Mutating a minibinder against a DUF4242 domain

The binder covers a broad face of a DUF4242 domain-containing protein from a Chloroflexota bacterium, taking in two exposed β-strand edges, the sheet between them and a neighboring helix.

Target: MARFMVERAFPDGLEIPLTEEGAQACMSVVGTNAELGVTWVHSYVTEDHRKTFCIYDAPSPDAIRKAAKLNQLPADKITPVRVLDPYFYR

Starting binder: DNEWHFPELSPEEERIFMRFMRENGFRGIVLARKGDEFLLAEEYEEDGERYADIAIYRIEGDRLVELERVGIKFYVITMRTLREAASR

Backbone model:
Amino acid sequence: MARFMVERAFPDGLEIPLTEEGAQACMSVVGTNAELGVTWVHSYVTEDHRKTFCIYDAPSPDAIRKAAKLNQLPADKITPVRVLDPYFYR
Amino acid sequence: DNEWHFPELSPEEERIFMRFMRENGFRGIVLARKGDEFLLAEEYEEDGERYADIAIYRIEGDRLVELERVGIKFYVITMRTLREAASR
């Protein structure tokens, strides 16, 4: 297991994460990813809603690409990262 | 090297970062590095909304020193964010 950041661009903007319907769609995607061993941690979304940086725990970038394809989402740039959280240091 | 790269951390660098996190209550992600400079997404909360901010830090001795705050702001979306939105 390693941690990855997936950059996605949405030229027309995303409206999904902030509405009830959008939130439910995102939660469904998170569930599908989890069944494939791709655990969503959190996402960063630009203020214009046109770019996301989604953080996952996954066995490999290929697992992330498979999950993205299944959910019909782009996965153009996948970068290994380190997430820092003081509560886990204990 | 004059470009940002994948942020591999040595065990010593990891200890420095974890001490910094503990001492300052920092939560976020190391996005990239350029030598001893590190690009961090720092999470914070303002007016009930979660945000992240980009800053550049440098390792000096056994400490991280903030060099610059980039001023790009992100919304942070977590499972809690989704559950709160979906509960209506």
């Amino acid at each position: 297991m390693a941690r990855f950041m997936v950059e996605r661009a949405f030229p027309d903007g995303l409206e999904i994460p902030l509405t009830e319907e959008g939130a439910q769609a995102c939660m469904s995607v998170v569930g599908t990813n989890a069944e494939l061993g791709v655990t969503w941690v959190h996402s960063y979304v630009t203020e214009d809603h046109r770019k996301t940086f989604c953080i996952y725990d996954a066995p490999s970038p290929d697992a992330i690409r498979k999950a993205a394809k299944l959910n019909q989402l782009p996965a153009d740039k996948i970068t290994p990262v380190r997430v820092l959280d003081p509560y886990f240091y204990r | 090297d004059n470009e940002w790269h994948f942020p591999e951390l040595s065990p010593e660098e990891e200890r420095i970062f974890m001490r910094f996190m503990r001492e300052n209550g920092f939560r976020g992600i190391v996005l990239a590095r350029k030598g001893d400079e590190f690009l961090l997404a720092e999470e914070y909360e303002e007016d009930g909304e979660r945000y992240a901010d980009i800053a550049i830090y440098r390792i000096e001795g056994d400490r991280l020193v903030e060099l610059e705050r980039v001023g790009i702001k992100f919304y942070v979306i977590t499972m809690r964010t989704l559950r709160e939105a979906a509960s209506r």

Binder G28 and V30 pair with the backbone of target L84 and R82, while binder Y75 and I77 pair with target V45 and S43. Between these edges, several binder side chains gather around target Y44. Every structure and outcome here is computed from a model of the complex, with nothing measured. Mutations are always in the binder, and each mutant is built on and compared with the baseline, the best design so far.

The first mutant, M18E with Y75W and V76Y, scores below the baseline. Binder M18 lay against target Y89, Y75 against target E47 and H49, and V76 against target Y44. The mutant has no reliable placement, so the added charge and the two larger rings all remain suspects.

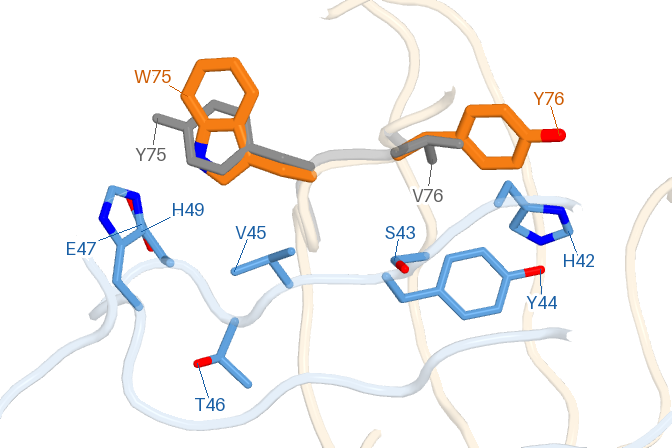
Y75W and V76Y beside target H42 to E47 and H49, with old side chains gray, new ones orange and target residues blue. Throughout, dashed lines are the polar contacts of just the one model drawn; a bond that most other predictions lack is treated as absent in the text.

With M18V and R83W, predicted affinity decreases, and the binding mode is uncertain. Valine may be too short to reach target Y89, and tryptophan is less adaptable than the arginine that rested on target M27.

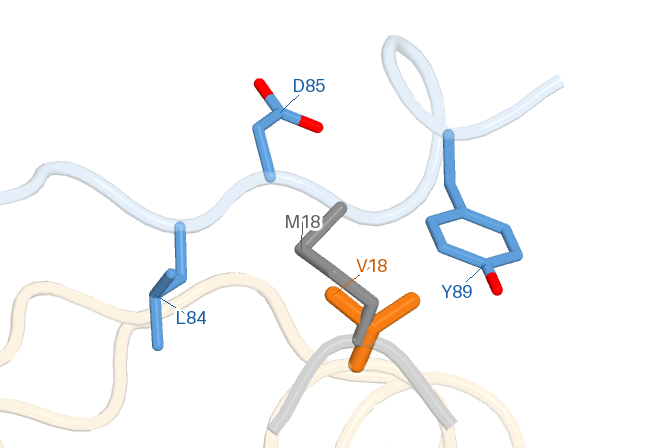
M18V, laid onto the earlier pose, near target L84, D85 and Y89.

E14T, F26L and A52E together are predicted to destabilize the complex. Threonine cannot keep binder E14's salt bridge to target R82, and glutamate brings charge to where alanine met target Y44; binder F26 only grazed the target. With no dependable pose, the cause stays open.

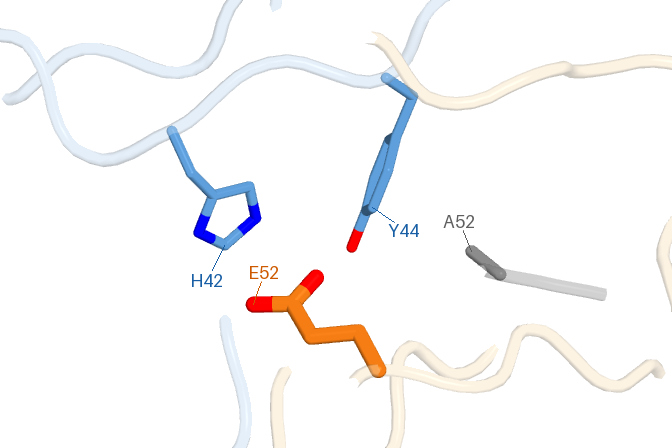
A52E, laid onto the earlier pose, near target H42 and Y44.

L82Y with A86V scores far below the baseline and cannot be placed confidently. Binder L82 nestled among target A23, C26, M27 and W40, while A86 merely brushed the target helix. A tyrosine ring may be too large for that hydrophobic pocket.

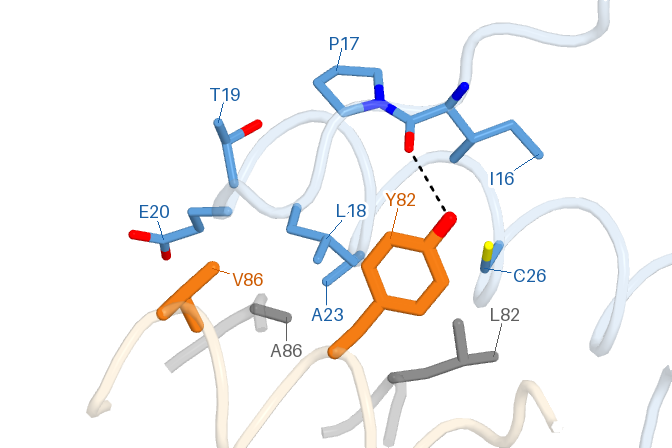
L82Y and A86V near target I16 to E20, A23 and C26.

Pairing L82V with A86V leaves predicted affinity essentially unchanged, and the baseline stays. Binder V82 keeps leucine's partners and adds target P17, while V86 meets target A23. Since both mutants carry A86V, the previous loss points to the tyrosine.

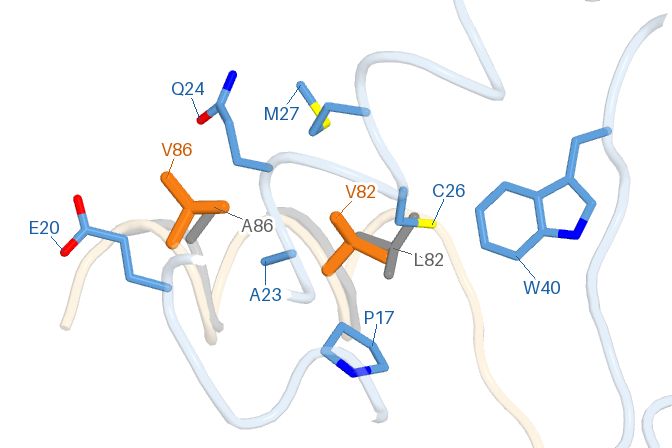
L82V and A86V with target P17, A23, C26, M27 and W40.

G25V with L82P is predicted to destabilize the complex greatly, leaving no trustworthy pose. Binder G25 had no consistent target contact, though valine could restrict its loop. Proline lacks the amide hydrogen needed to continue the helix carrying binder L82.

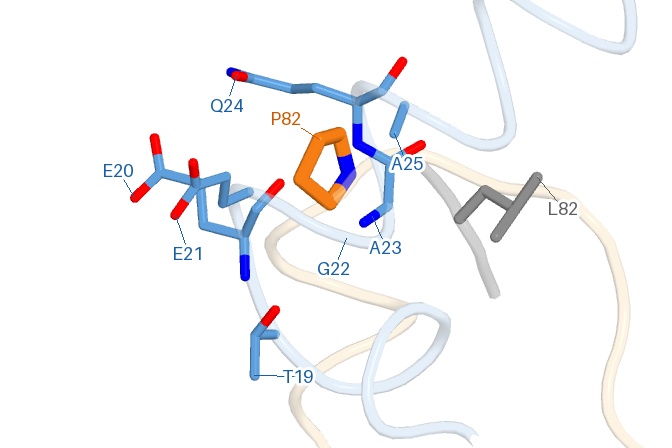
L82P, laid onto the earlier pose, near target T19 to A25.

Predicted affinity decreases sharply for E14I, R27M and V76A. The first two remove the salt bridges to target R82 and D85, and the third trims a side chain lying on target Y44. Any could matter, and the model offers no firm arrangement to distinguish them.

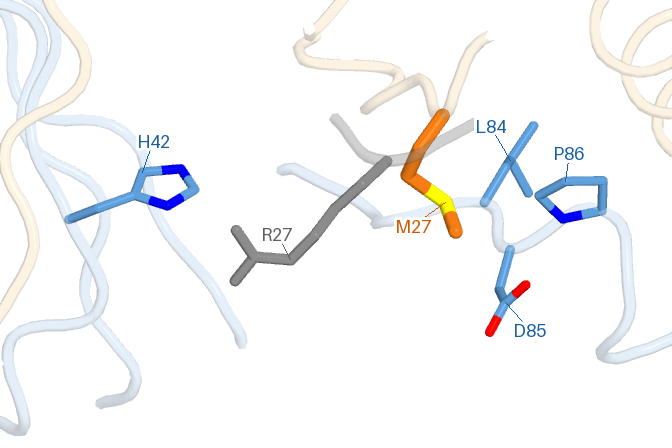
R27M near target H42, L84, D85 and P86.

L82P alone scores far below the baseline, again without a credible pose. Proline is therefore sufficient for a large loss, probably by distorting the binder helix and giving up leucine's fit against target M27 and W40.

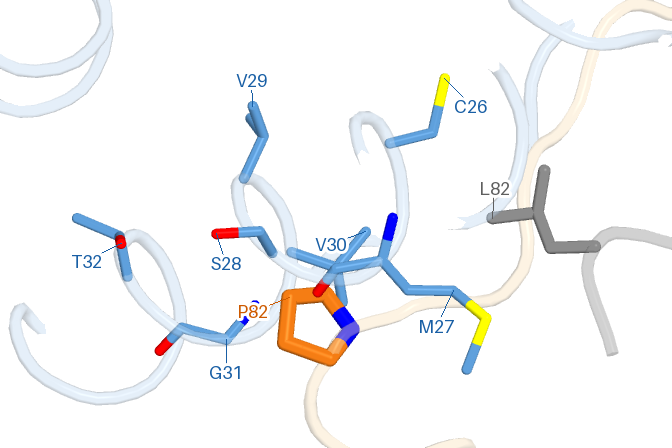
L82P, laid onto the earlier pose, near target C26 to T32.

The combination of F26L, E68A and V70K scores above the baseline and replaces it. Binder L26 still only skims target L84 and P86, and positions 68 and 70 have no consistent target contact before or after. Elsewhere, binder M18 gains target L84, and target V45 trades binder F74 for Y75; F74 also loses target F53. These shifts do not clearly explain the gain.

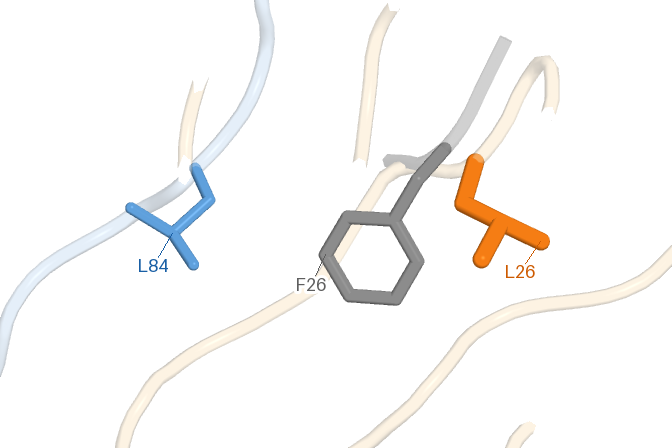
F26L beside target L84.

I72T with F74R brings a large decrease in predicted affinity, and the pose becomes uncertain. Binder I72 made no regular target contact, whereas F74 lay on target Y44 and T46. Replacing that ring with a charged group is the likelier problem, though it is not tested alone.

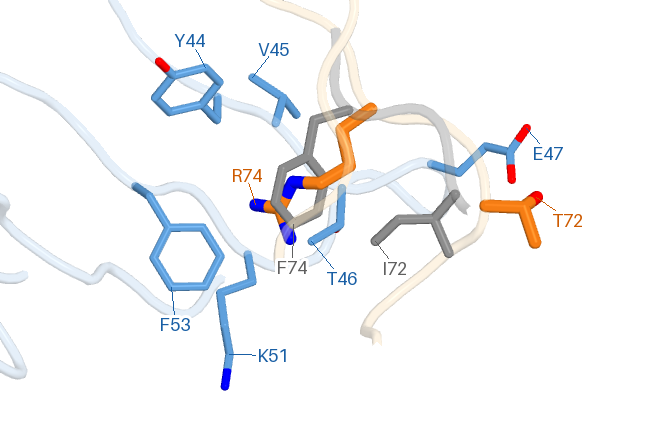
F74R and I72T near target Y44 to E47, K51 and F53.

E14Y, L82E and R88Y are predicted to destabilize the complex severely. They remove the salt bridge to target R82, put a carboxylate at the hydrophobic pocket by target W40, and replace an arginine that hydrogen-bonded to the backbone of target L18. Burying charge is generally costly, but there is no reliable structure to confirm that explanation.

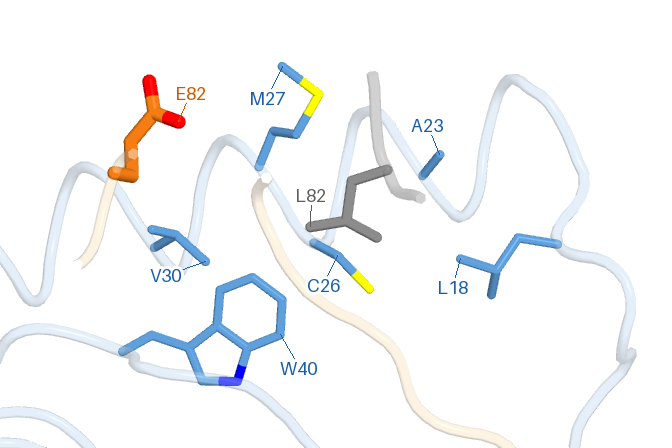
L82E, laid onto the earlier pose, with target L18, A23, C26, M27, V30 and W40.

The mutant carrying L26V, T78V and A86K scores far below the baseline and has no well-defined placement. All three original residues were peripheral, with binder L26 near target L84, T78 near target W40 and A86 near target A23. Such faint contacts do not account for the loss.

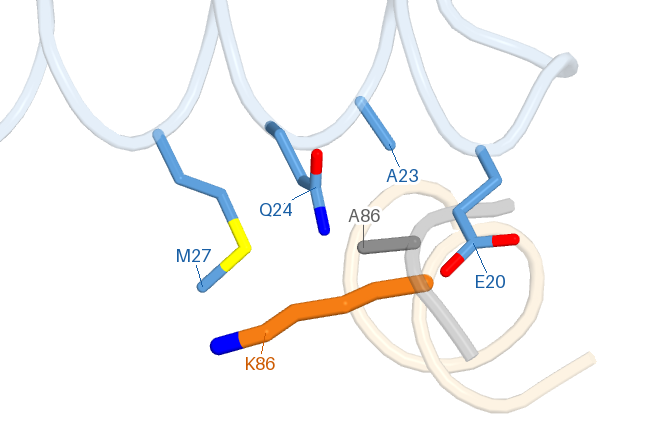
A86K near target E20, A23, Q24 and M27.

With G28S and I56L, predicted affinity increases, and both are carried forward. Binder S28 keeps glycine's backbone hydrogen bond to target L84, and position 56 stays off the interface. Binder F6, M21 and R27 gain contacts with target V81, D85 and H42 respectively, while a few others lapse. Serine may steady the strand better than flexible glycine, but the pair cannot be separated.

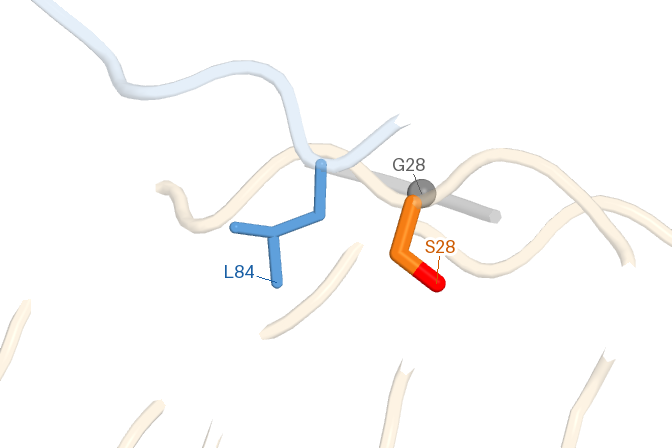
G28S beside target L84.

A41L on its own is predicted to stabilize the complex and joins the baseline. By this stage the alanine hardly reaches target Y44, whereas leucine packs against the ring, and binder I29 also picks up target I55. The longer aliphatic side chain probably fills spare room in the center of the interface.

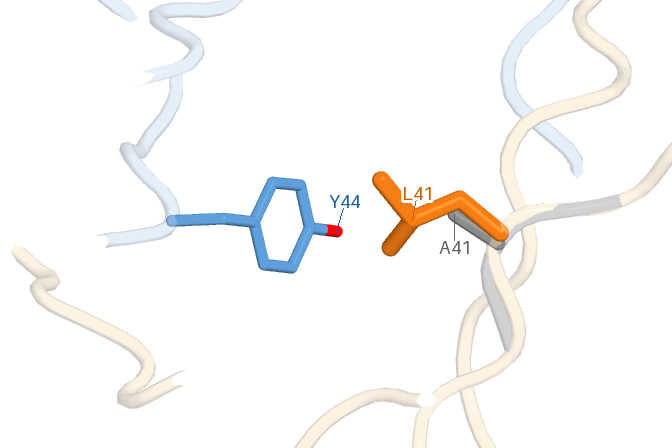
A41L beside target Y44.

R27D with I77Y scores far below this baseline. Binder R27 hydrogen-bonded to target H42 and formed a salt bridge with target D85; aspartate instead sets like charges close together. Binder Y77 keeps the backbone bond to target S43 but exchanges target W40 for I16, and binder Y75 loses its packing on target I16 and V45. Repulsion and crowding may both contribute.

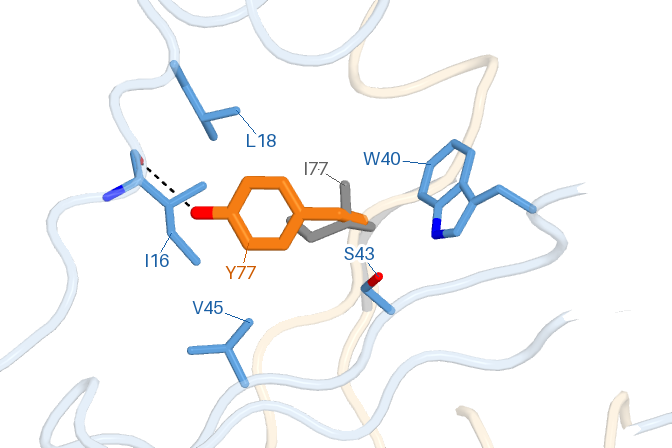
I77Y with target I16, L18, W40, S43 and V45.

For P7L, K73N and R88M, predicted affinity decreases steeply. Binder N73 adds hydrogen bonds to target E47, although it gives up lysine's positive charge there. Positions 7 and 88 lose their slight contacts, binder L9 leaves target R82, and binder R27 stops packing on target H42 and V83. The new hydrogen bonds evidently do not make up for the other changes.

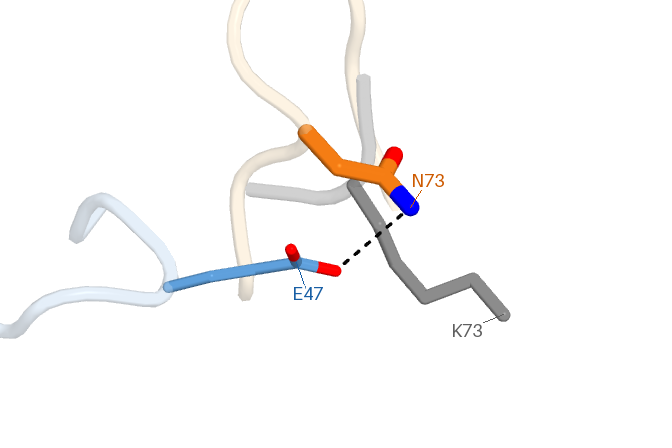
K73N beside target E47.

P7E with L82F is predicted to destabilize the complex substantially. Binder position 7 loses its light touch on target R82. Binder F82 keeps target C26 but leaves M27 and W40 for I16, L18 and A23, and binder F74 and Y75 both lose their packing on target V45. The ring seems to fit leucine's site poorly, although P7E may share the cost.

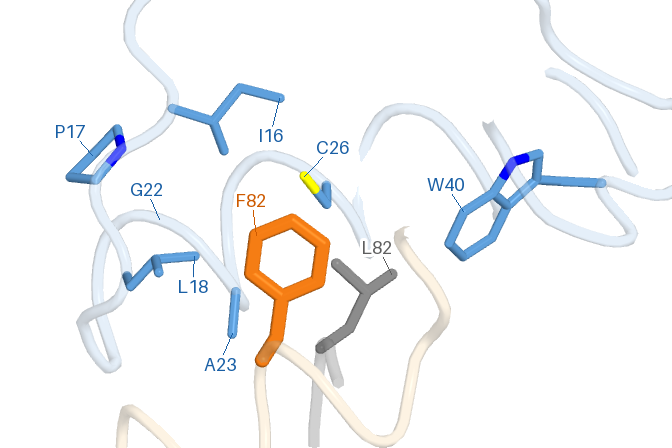
L82F with target I16, P17, L18, G22, A23, C26 and W40.

R27S, V30I and L82M together score below the baseline. Binder M82 retains leucine's three partners, and I30 keeps its backbone bond to target R82 while adding packing there. Binder S27, however, loses the links to target H42 and D85, which is the most plausible cause.

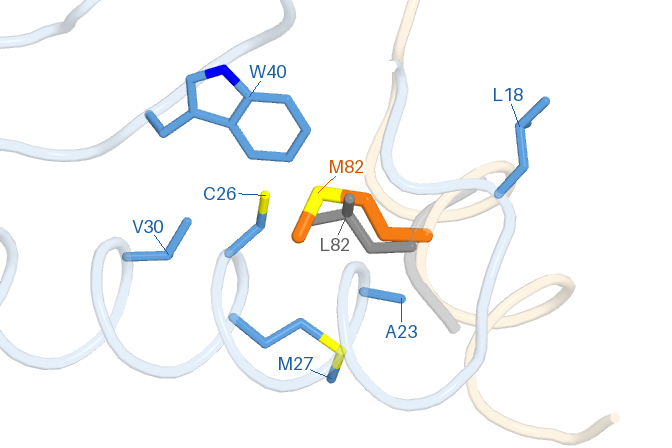
L82M with target L18, A23, C26, M27, V30 and W40.

The best design is thus the baseline carrying F26L, G28S, A41L, I56L, E68A and V70K. It scores far above the start, and its interface is predicted with confidence.

Final binder: DNEWHFPELSPEEERIFMRFMRENGLRSIVLARKGDEFLLLEEYEEDGERYADIALYRIEGDRLVELARKGIKFYVITMRTLREAASR

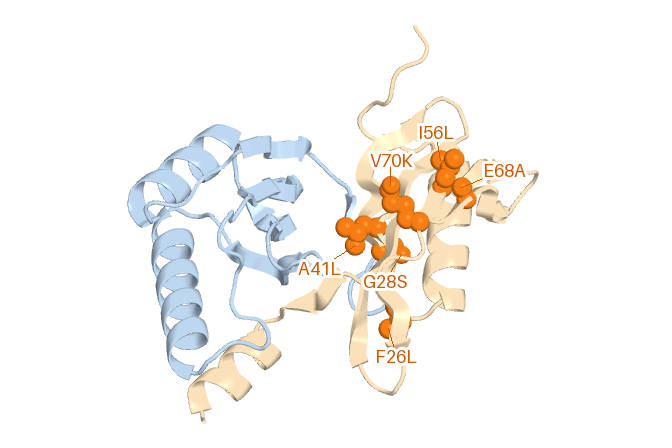
The final complex, with the target pale blue, the binder pale orange and side chains that differ from the start as orange spheres.

The predictions favor a binder that pairs with both target strand edges, through positions 28 and 30 on one side and 75 and 77 on the other, and covers target Y44 between them. Leucine at binder 41 has the clearest support, alongside I29, A52, F74 and V76. The target pocket by C26, M27 and W40 suits an aliphatic residue at binder 82, with leucine retained and valine tolerated alongside A86V. Proline there is disfavored, as are the mutants with a ring or an acid at that position.

Around the rim, the predictions favor keeping binder R27 opposite target D85, E14 opposite target R82, and hydrophobic F17, M18 and M21 over target L84 to Y89, though none is tested singly. They argue against like charges near target D85 and against new charges on the hydrophobic center.